A binder for the cadherin domain of human protocadherin gamma-B6 faces a problem of mixed chemistry. The site consists of beta strands and neighboring loops, where hydrophobic side chains lie among charged and polar ones. A partner has to cover the greasy parts while satisfying the polar groups it buries. Here, a nanobody was mutated in successive steps, and each mutant was compared with the best design so far, the incumbent. The structures and binding effects are plausible, but all were computed and none measured.

Target sequence: SRDEYRISLSENLPPGSPVLQVTATDQDEGVNAEINYYFRSTAQSTKHMFSLDEKTGMIKNNQSFDFEDVERYTMEVEAKDGGGLSTQCKVIIEILDENDNSPEI

Starting nanobody: QVQLQESGGGLVQPGGSLRLSCAASGLTGSIYIESWYRQAPGKERELVATTFLRTGTPQYADSVKGRFTISRDNAKNTVSLQMNSLKPEDTAVYYCNLIFYVDGRYYHYWGQGTQVTVSS

The two are predicted to dock like this:
Amino acid sequence: SRDEYRISLSENLPPGSPVLQVTATDQDEGVNAEINYYFRSTAQSTKHMFSLDEKTGMIKNNQSFDFEDVERYTMEVEAKDGGGLSTQCKVIIEILDENDNSPEI
Amino acid sequence: QVQLQESGGGLVQPGGSLRLSCAASGLTGSIYIESWYRQAPGKERELVATTFLRTGTPQYADSVKGRFTISRDNAKNTVSLQMNSLKPEDTAVYYCNLIFYVDGRYYHYWGQGTQVTVSS
């Protein structure tokens, strides 16, 4: 398991796009355990920009990014099993200037 | 220096089929999430299909569900989009988008796009 995810995104990413999937299982015995994922201690601006699928851990962007407005988002994601055990990780999303989106250069 | 190149686009009649492929070169890390997007003239780019490395069932836009299938060939490090029962409204430039994990970080990369035209 990871305690930190860090991803760089182009500001041109369309709304509704997959950003990152967090996972809290695999190496543990909890093959049959149901895991649910939640945002924790997350700023309001971040909650507007991202959604988190409770069942899959998929994070998607709700809106287009603007590098000149916000260059970095930080959020914490908590994973809980049906027995009340929980883990958490930090997710850092950096927005890149659109010029890194030029495949012909 | 990751570069993505789509292939398999072209002109096809309504009801026909095409198979798009996305090949990555310059890859020094692991592919994590693969997606196909499309953009019709004058419209915003939209997500068509996504697949995941480890978990989850592939996800599809409602407009293509049941007609398109995304698949991955781990041995060739490629992702494909099988498009069946094509309709004129599927006409668009199709882009692949890959998320790579390199040196503790994840990066999104876009392909250059391949044209799909569905017309009689």
């Amino acid at each position: 398991s990871r305690d930190e995810y860090r991803i760089s995104l182009s500001e041109n990413l369309p709304p509704g796009s997959p950003v990152l999937q967090v996972t809290a299982t695999d190496q543990d015995e909890g093959v049959n355990a149901e895991i649910n994922y939640y945002f924790r201690s997350t700023a309001q601006s971040t909650k507007h920009m991202f959604s988190l699928d409770e069942k899959t851990g998929m994070i998607k962007n709700n809106q287009s990014f603007d590098f000149e407005d916000v260059e970095r988002y930080t959020m914490e994601v908590e994973a809980k099993d049906g027995g009340g055990l929980s883990t958490q990780c930090k997710v850092i999303i950096e927005i890149l200037d659109e010029n890194d989106n030029s495949p012909e250069i | 220096q990751v570069q993505l190149q789509e292939s398999g686009g072209g002109l096809v009649q309504p009801g026909g089929s095409l198979r798009l492929s996305c090949a990555a070169s310059g890859l020094t890390g692991s592919i994590y999430i693969e997606s196909w997007y499309r953009q019709a003239p004058g419209k915003e780019r939209e997500l068509v299909a996504t697949t995941f490395l480890r978990t989850g069932t592939p996800q599809y836009a409602d407009s293509v569900k049941g007609r398109f299938t995304i698949s991955r060939d781990n041995a060739k490090n490629t992702v494909s989009l099988q498009m069946n029962s094509l309709k004129p409204e599927d006409t668009a430039v199709y882009y692949c988008n890959l998320i790579f994990y390199v040196d503790g970080r994840y990066y999104h990369y876009w392909g250059q796009g391949t044209q799909v035209t569905v017309s009689s």

Numbering is sequential along each chain, without an antibody scheme. Mutations are always in the nanobody, and the partners they touch belong to the target.

## Y101E and Y109R

In CDR3, Tyr101 rested against the target's Arg2, while Tyr109 had no lasting partner. Together, Y101E and Y109R were predicted to improve binding, and this mutant became the incumbent. Glu101 formed a salt bridge with Arg2, a likely source of the gain, though Arg109, still unpartnered, could have contributed. The nanobody's His108 also gained a hydrogen bond to the Ser10 backbone while leaving Ile7 and Leu13.

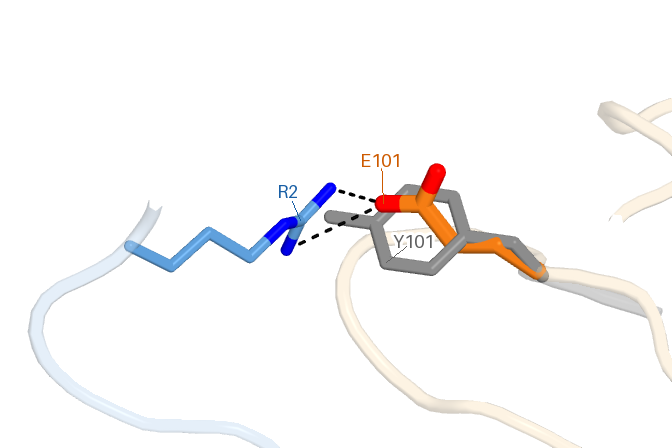
Y101E beside target Arg2, with the old side chain gray, the new one orange and target residues blue. Only one of the repeated predictions is pictured each time, with dashes for its possible hydrogen bonds; only those that persist from model to model count as bonds in the text.

## F52L and Y106S

F52L changed a CDR2 residue lying on Met58. Y106S removed a CDR3 ring that touched Tyr5, Arg6, Ile7 and Leu20, at a position whose backbone paired with Arg6 and Ser8. Predicted affinity hardly moved, so the incumbent stayed. Leu52 still met Met58, and Ser106 kept Ile7 and the backbone hydrogen bonds, suggesting that strand pairing mattered more than the ring.

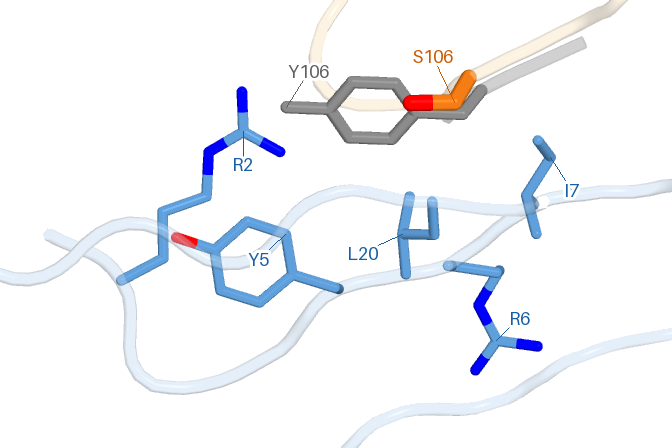
Y106S with target Arg2, Tyr5, Arg6, Ile7 and Leu20.

## G104R, Y107H and H108Q

Within CDR3, Gly104 grazed Arg2, Tyr107 brushed Ile7 and Ser8, and His108 lay on Leu9 while bonding to the Ser10 backbone. The combination of G104R, Y107H and H108Q was expected to enhance affinity and was carried forward. Gln108 preserved the histidine's contacts, His107 skimmed Ser8, and the nanobody's Ile99 gained packing on Ile7. That packing may have helped, but Arg104 sat near the like-charged Arg2, and no single mutation could be credited.

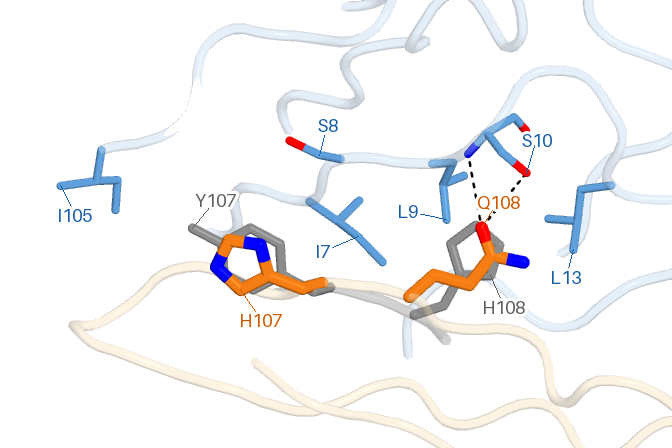
H108Q and Y107H near target Ile7, Ser8, Leu9 and Ser10.

## E101Q and Q108S

E101Q neutralized the partner of Arg2, and Q108S shortened the side chain reaching Leu9 and Ser10. The pair was predicted to impair binding and was dropped. The salt bridge and the Ser10 hydrogen bond vanished, as did the bonds from nanobody Tyr106 to Ser8 and Trp110 to Asn12. Losing charge and reach together probably loosened CDR3.

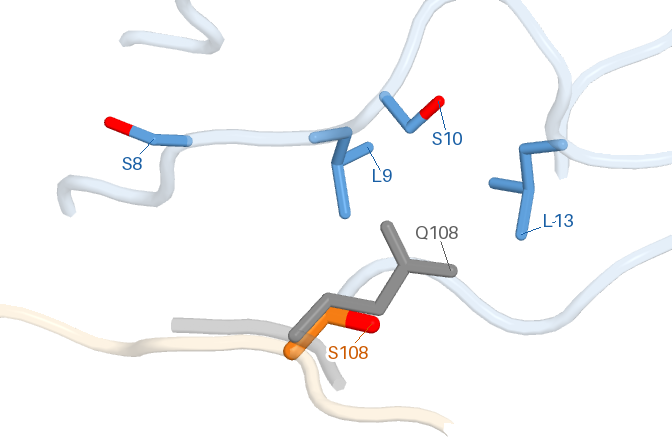
Q108S facing target Ser8, Leu9, Ser10 and Leu13.

## S35E and I99W

Ser35 in CDR1 only just reached Pro18, and Ile99 in CDR3 sat against Ile7 and Val19. With S35E and I99W, expected affinity fell sharply, and the mutant was discarded. No reliable bound structure emerged. A charge beside proline or an oversized ring on this hydrophobic patch could each have been responsible.

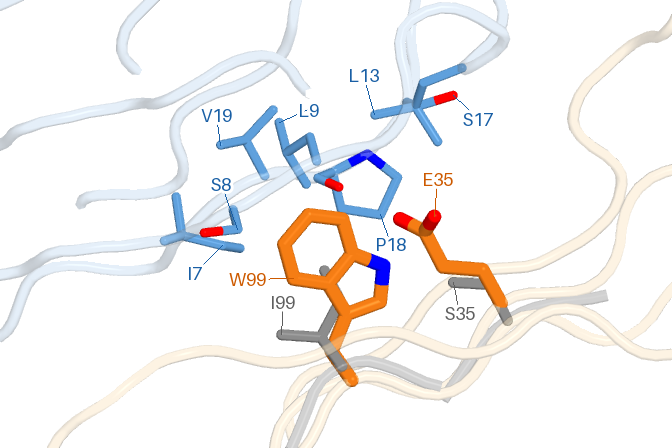
I99W and S35E laid onto the earlier design's pose, near target Ile7, Pro18 and Val19.

## Y32H and V102K

Tyr32 in CDR1 covered Leu20 and Gln21 and hydrogen-bonded to the Gln21 backbone; Val102 in CDR3 had no regular partner. Predicted binding improved with Y32H and V102K, making this the new incumbent. His32 reproduced the tyrosine's interactions with a smaller ring, and Lys102 stayed clear of the target. The contacts did not explain the gain.

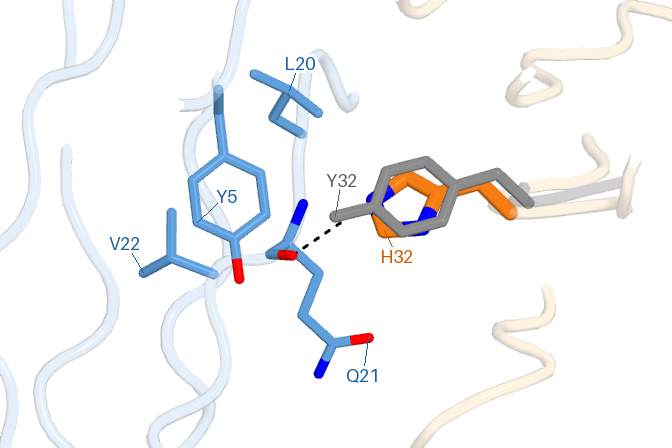
Y32H next to target Leu20 and Gln21.

## I33V, T55E and R105K

Ile33 in CDR1 spanned Pro18, Leu20 and Met58, Thr55 in CDR2 hydrogen-bonded to Gln21, and Arg105 in CDR3 leaned on the like-charged Arg6. Introducing I33V, T55E and R105K was expected to reduce affinity, and none was kept. Val33 reached only Pro18, and Glu55 lost Gln21. Lys105 gained a hydrogen bond to Ser8 and a salt bridge with Glu94, apparently too little to offset those losses.

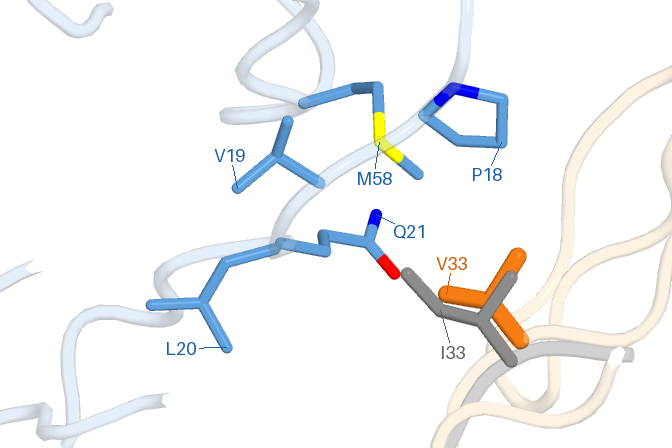
I33V among target Pro18, Leu20 and Met58.

## G29S and D103R

Neither Gly29 in CDR1 nor Asp103 in CDR3 engaged the target consistently. G29S and D103R left predicted binding essentially unchanged and were not adopted. Ser29 remained free, Arg103 grazed Ile105, and the nanobody's first residues met the target's Glu104. These contacts at the domain's end seemed to add little.

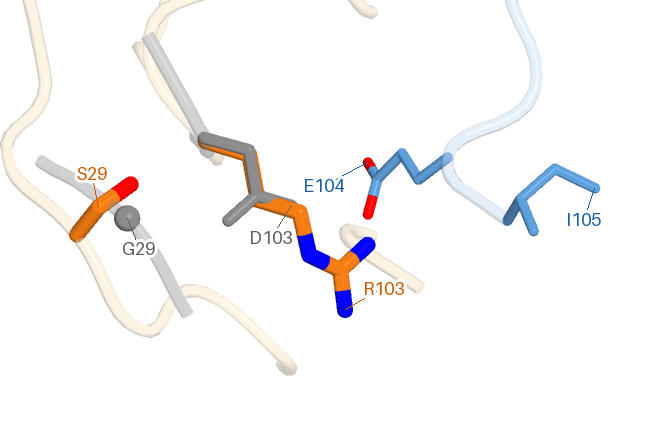
D103R and G29S, with target Glu104 and Ile105.

## S35W and R104W

S35W and R104W put tryptophans where the old residues had lightly touched Pro18 and Arg2, respectively. The mutant was predicted to impair binding severely and was set aside. Trp35 packed against Pro18, Trp104 hardly met Arg2, and nanobody Phe52 reached Gln21. These contacts offered no explanation, though crowding at position 35 would also fit the earlier glutamate result.

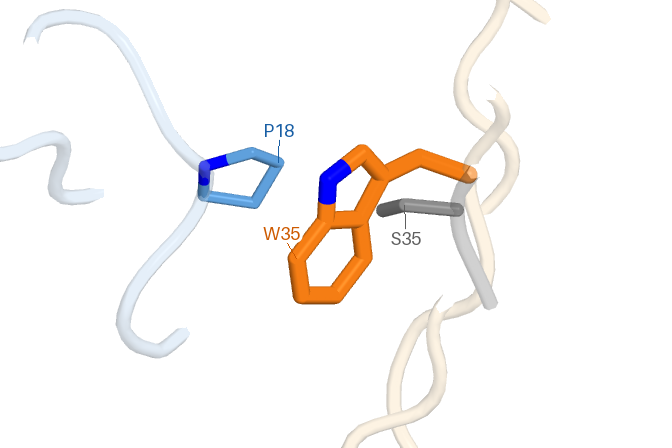
S35W beside target Pro18.

## I33A and Y106L

I33A trimmed the side chain bridging Pro18, Leu20 and Met58, while Y106L replaced the ring lying along Tyr5, Arg6, Ile7 and Leu20. Affinity was expected to drop, so the incumbent held. Ala33 lost its contacts, although nanobody Phe52 picked up Pro18, Leu20 and Gln21, and Ile99 left Val19. Leu106 retained the backbone pairing, Ile7 and Leu20. Since even serine had been tolerated there, the alanine was the likelier cause.

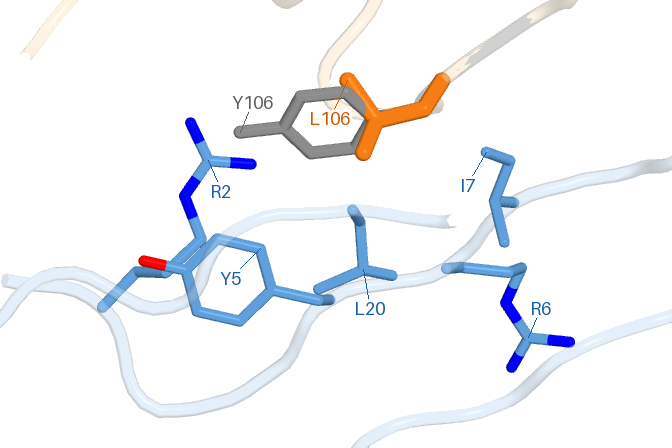
Y106L with target Tyr5, Arg6, Ile7 and Leu20.

## I33F, F52M and Y106V

I33F and F52M altered the residues sharing Met58, and Y106V the one paired with Arg6 and Ser8. A large loss of affinity was predicted, and the mutant went no further. Phe33 added Val19 and Gln21, and Met52 added Thr56. However, Val106 lost the Ser8 backbone bond, nanobody Gln108 released Ser10, and Ile99 left Ile7. Extra bulk may have pushed CDR3 out of place, or valine may have fitted poorly.

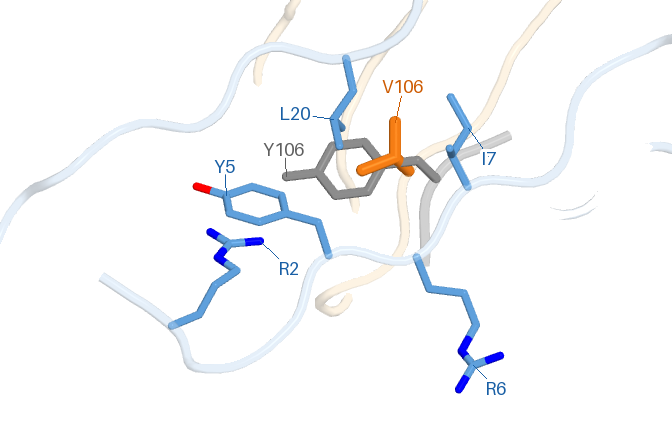
Y106V with target Tyr5, Arg6, Ile7 and Leu20.

## Q59A, I99Y and Y106M

Gln59 in CDR2 hydrogen-bonded to Lys60, Ile99 touched Ile7 and Val19, and Tyr106 ran along the strand from Tyr5 to Ser8. Q59A, I99Y and Y106M were together expected to reduce affinity greatly and were rejected. Tyr99 added Leu9 and Pro18, bonding to the latter's backbone. Yet Ala59 lost Lys60, Met106 lost the Ser8 bond, and nanobody His32 left Leu20 and Gln21. The larger ring may have wedged the surfaces apart.

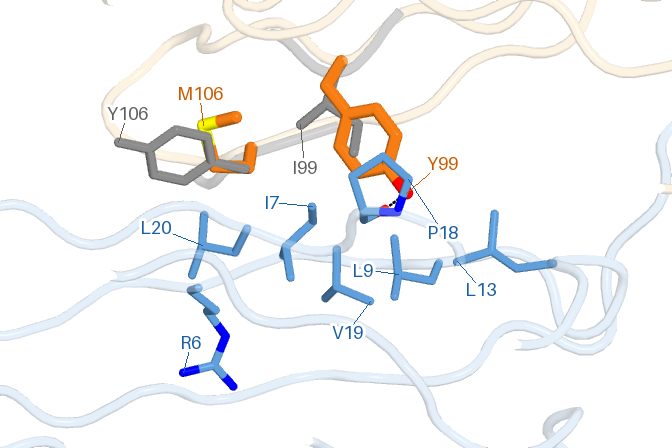
Y106M and I99Y near target Arg6, Ile7, Leu9, Pro18 and Val19.

## T50V and T55Y

In CDR2, Thr50 rested on Pro18 and Thr55 bonded to Gln21. T50V with T55Y made no appreciable difference to predicted binding, leaving the incumbent in place. Val50, similar in shape to threonine, kept Pro18, whereas Tyr55 merely brushed Gln21. That hydrogen bond looked dispensable, which pointed toward I33V in the earlier loss involving T55E.

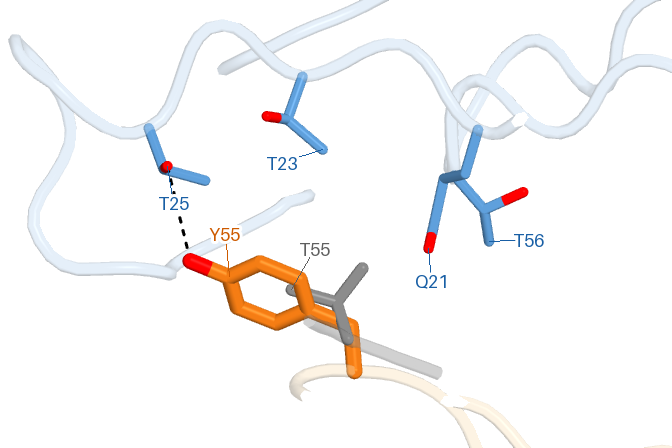
T55Y near target Gln21, Thr23 and Thr56.

## H32Y and R104G

H32Y and R104G restored starting residues where histidine had held Leu20 and Gln21 and arginine had skimmed Arg2. This reversal was predicted to impair binding and was not kept. Tyr32 matched the histidine's contacts, Gly104 gained a backbone hydrogen bond to Arg2, and nanobody Arg54 touched Thr23. At least one of His32 and Arg104 therefore seemed useful, for reasons the contacts did not reveal.

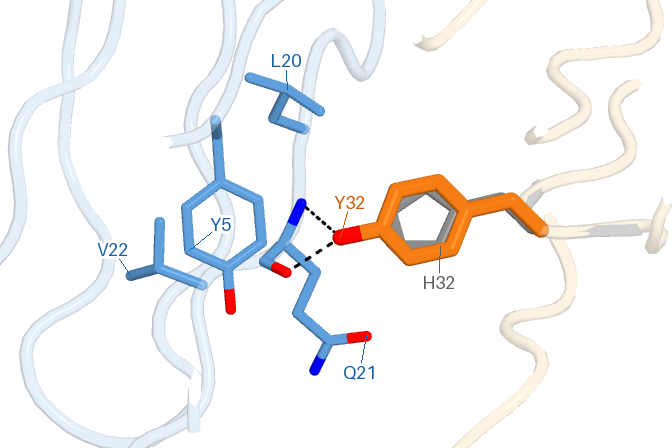
H32Y next to target Leu20 and Gln21.

## F52Y and R105Y

F52Y added a hydroxyl to the ring on Met58, and R105Y removed the positive charge beside Arg6. Expected affinity stayed about level, as did the choice of incumbent. Tyr52 kept Met58, while Tyr105 lay on Arg6 and hydrogen-bonded to Ser8 and Glu94. Such polar bonds may simply have replaced bonds to water.

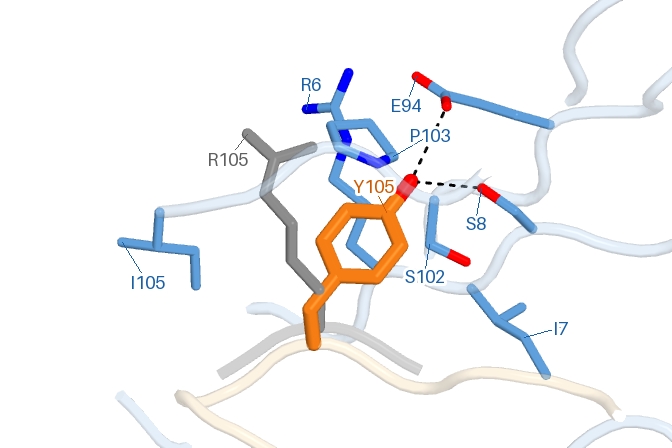
R105Y among target Arg6, Ser8 and Glu94.

## R54S and I99W

R54S changed a CDR2 residue without a stable partner, and I99W enlarged the one on Ile7 and Val19. Binding was predicted to suffer badly, and the mutant was abandoned. Again, no trustworthy complex could be modelled. Tryptophan at 99 was common to both such cases, making excess bulk the leading suspect.

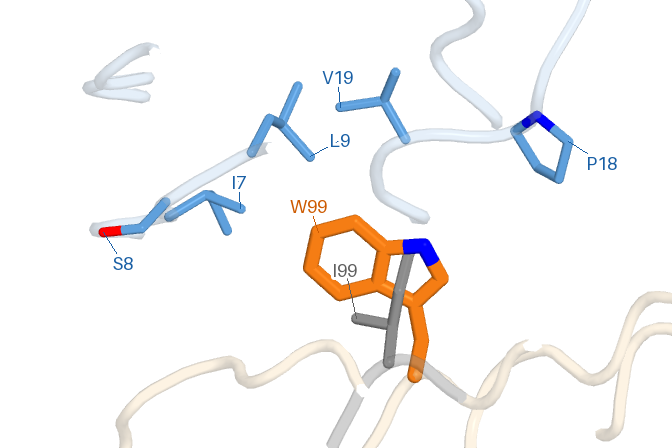
I99W with target Ile7, Leu9, Pro18 and Val19.

## I99Y and Y106T

I99Y and Y106T changed the CDR3 residues that shared Ile7, one also touching Val19 and the other pairing with Arg6 and Ser8. They were expected to reduce affinity steeply and were not retained. Tyr99 reached Leu9 and the Pro18 backbone, but Thr106 lost its Ser8 bond and nanobody Thr50 left Pro18. As before, the ring probably gained local contacts at the expense of overall fit.

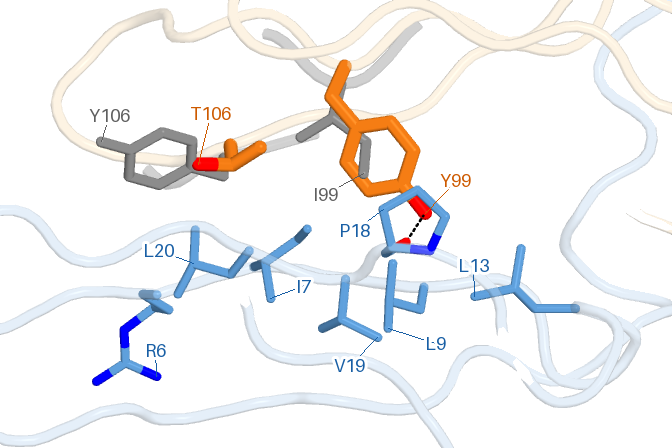
Y106T and I99Y near target Arg6, Ile7, Leu9, Pro18 and Val19.

## What the target wants

The best design overall carried Y32H, Y101E, V102K, G104R, Y107H, H108Q and Y109R. It was predicted to bind far better than the starting nanobody, with a confidently modelled interface.

Final nanobody: QVQLQESGGGLVQPGGSLRLSCAASGLTGSIHIESWYRQAPGKERELVATTFLRTGTPQYADSVKGRFTISRDNAKNTVSLQMNSLKPEDTAVYYCNLIFEKDRRYHQRWGQGTQVTVSS

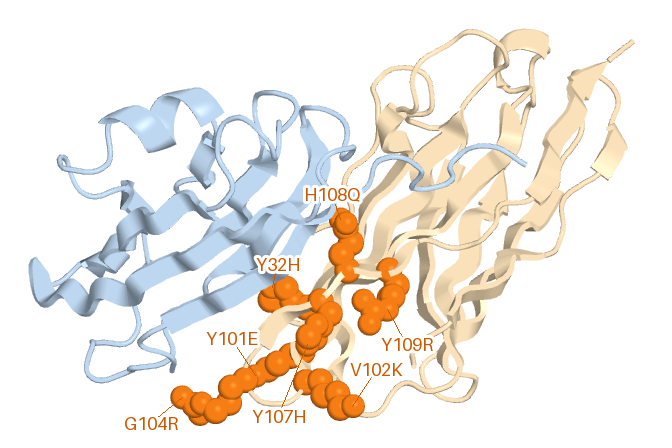
The final complex, with the target pale blue, the nanobody pale orange and side chains differing from the start as orange spheres.

The predictions favored medium-sized hydrophobic side chains at the center: nanobody Ile33 on Pro18, Leu20 and Met58, and Ile99 on Ile7 and Val19. The framework's Tyr37, Arg45, Leu47 and Trp110, never mutated, covered the stretch from Leu13 to Pro18. In CDR3, the preference was for backbone pairing from position 106 to Arg6 and Ser8, an acid at 101 facing Arg2, and a long polar side chain at 108 reaching Leu9 and Ser10. Keeping His32 and Arg104 together was also favored, while positions 50, 52, 55 and 105 tolerated some variation.

The predictions argued against aromatic rings at 99, enlarging Ser35, resizing Ile33 and losing the Ser8 backbone bond, although each came alongside other mutations. Extra contacts did not make up for disturbing the fit along the target's strands.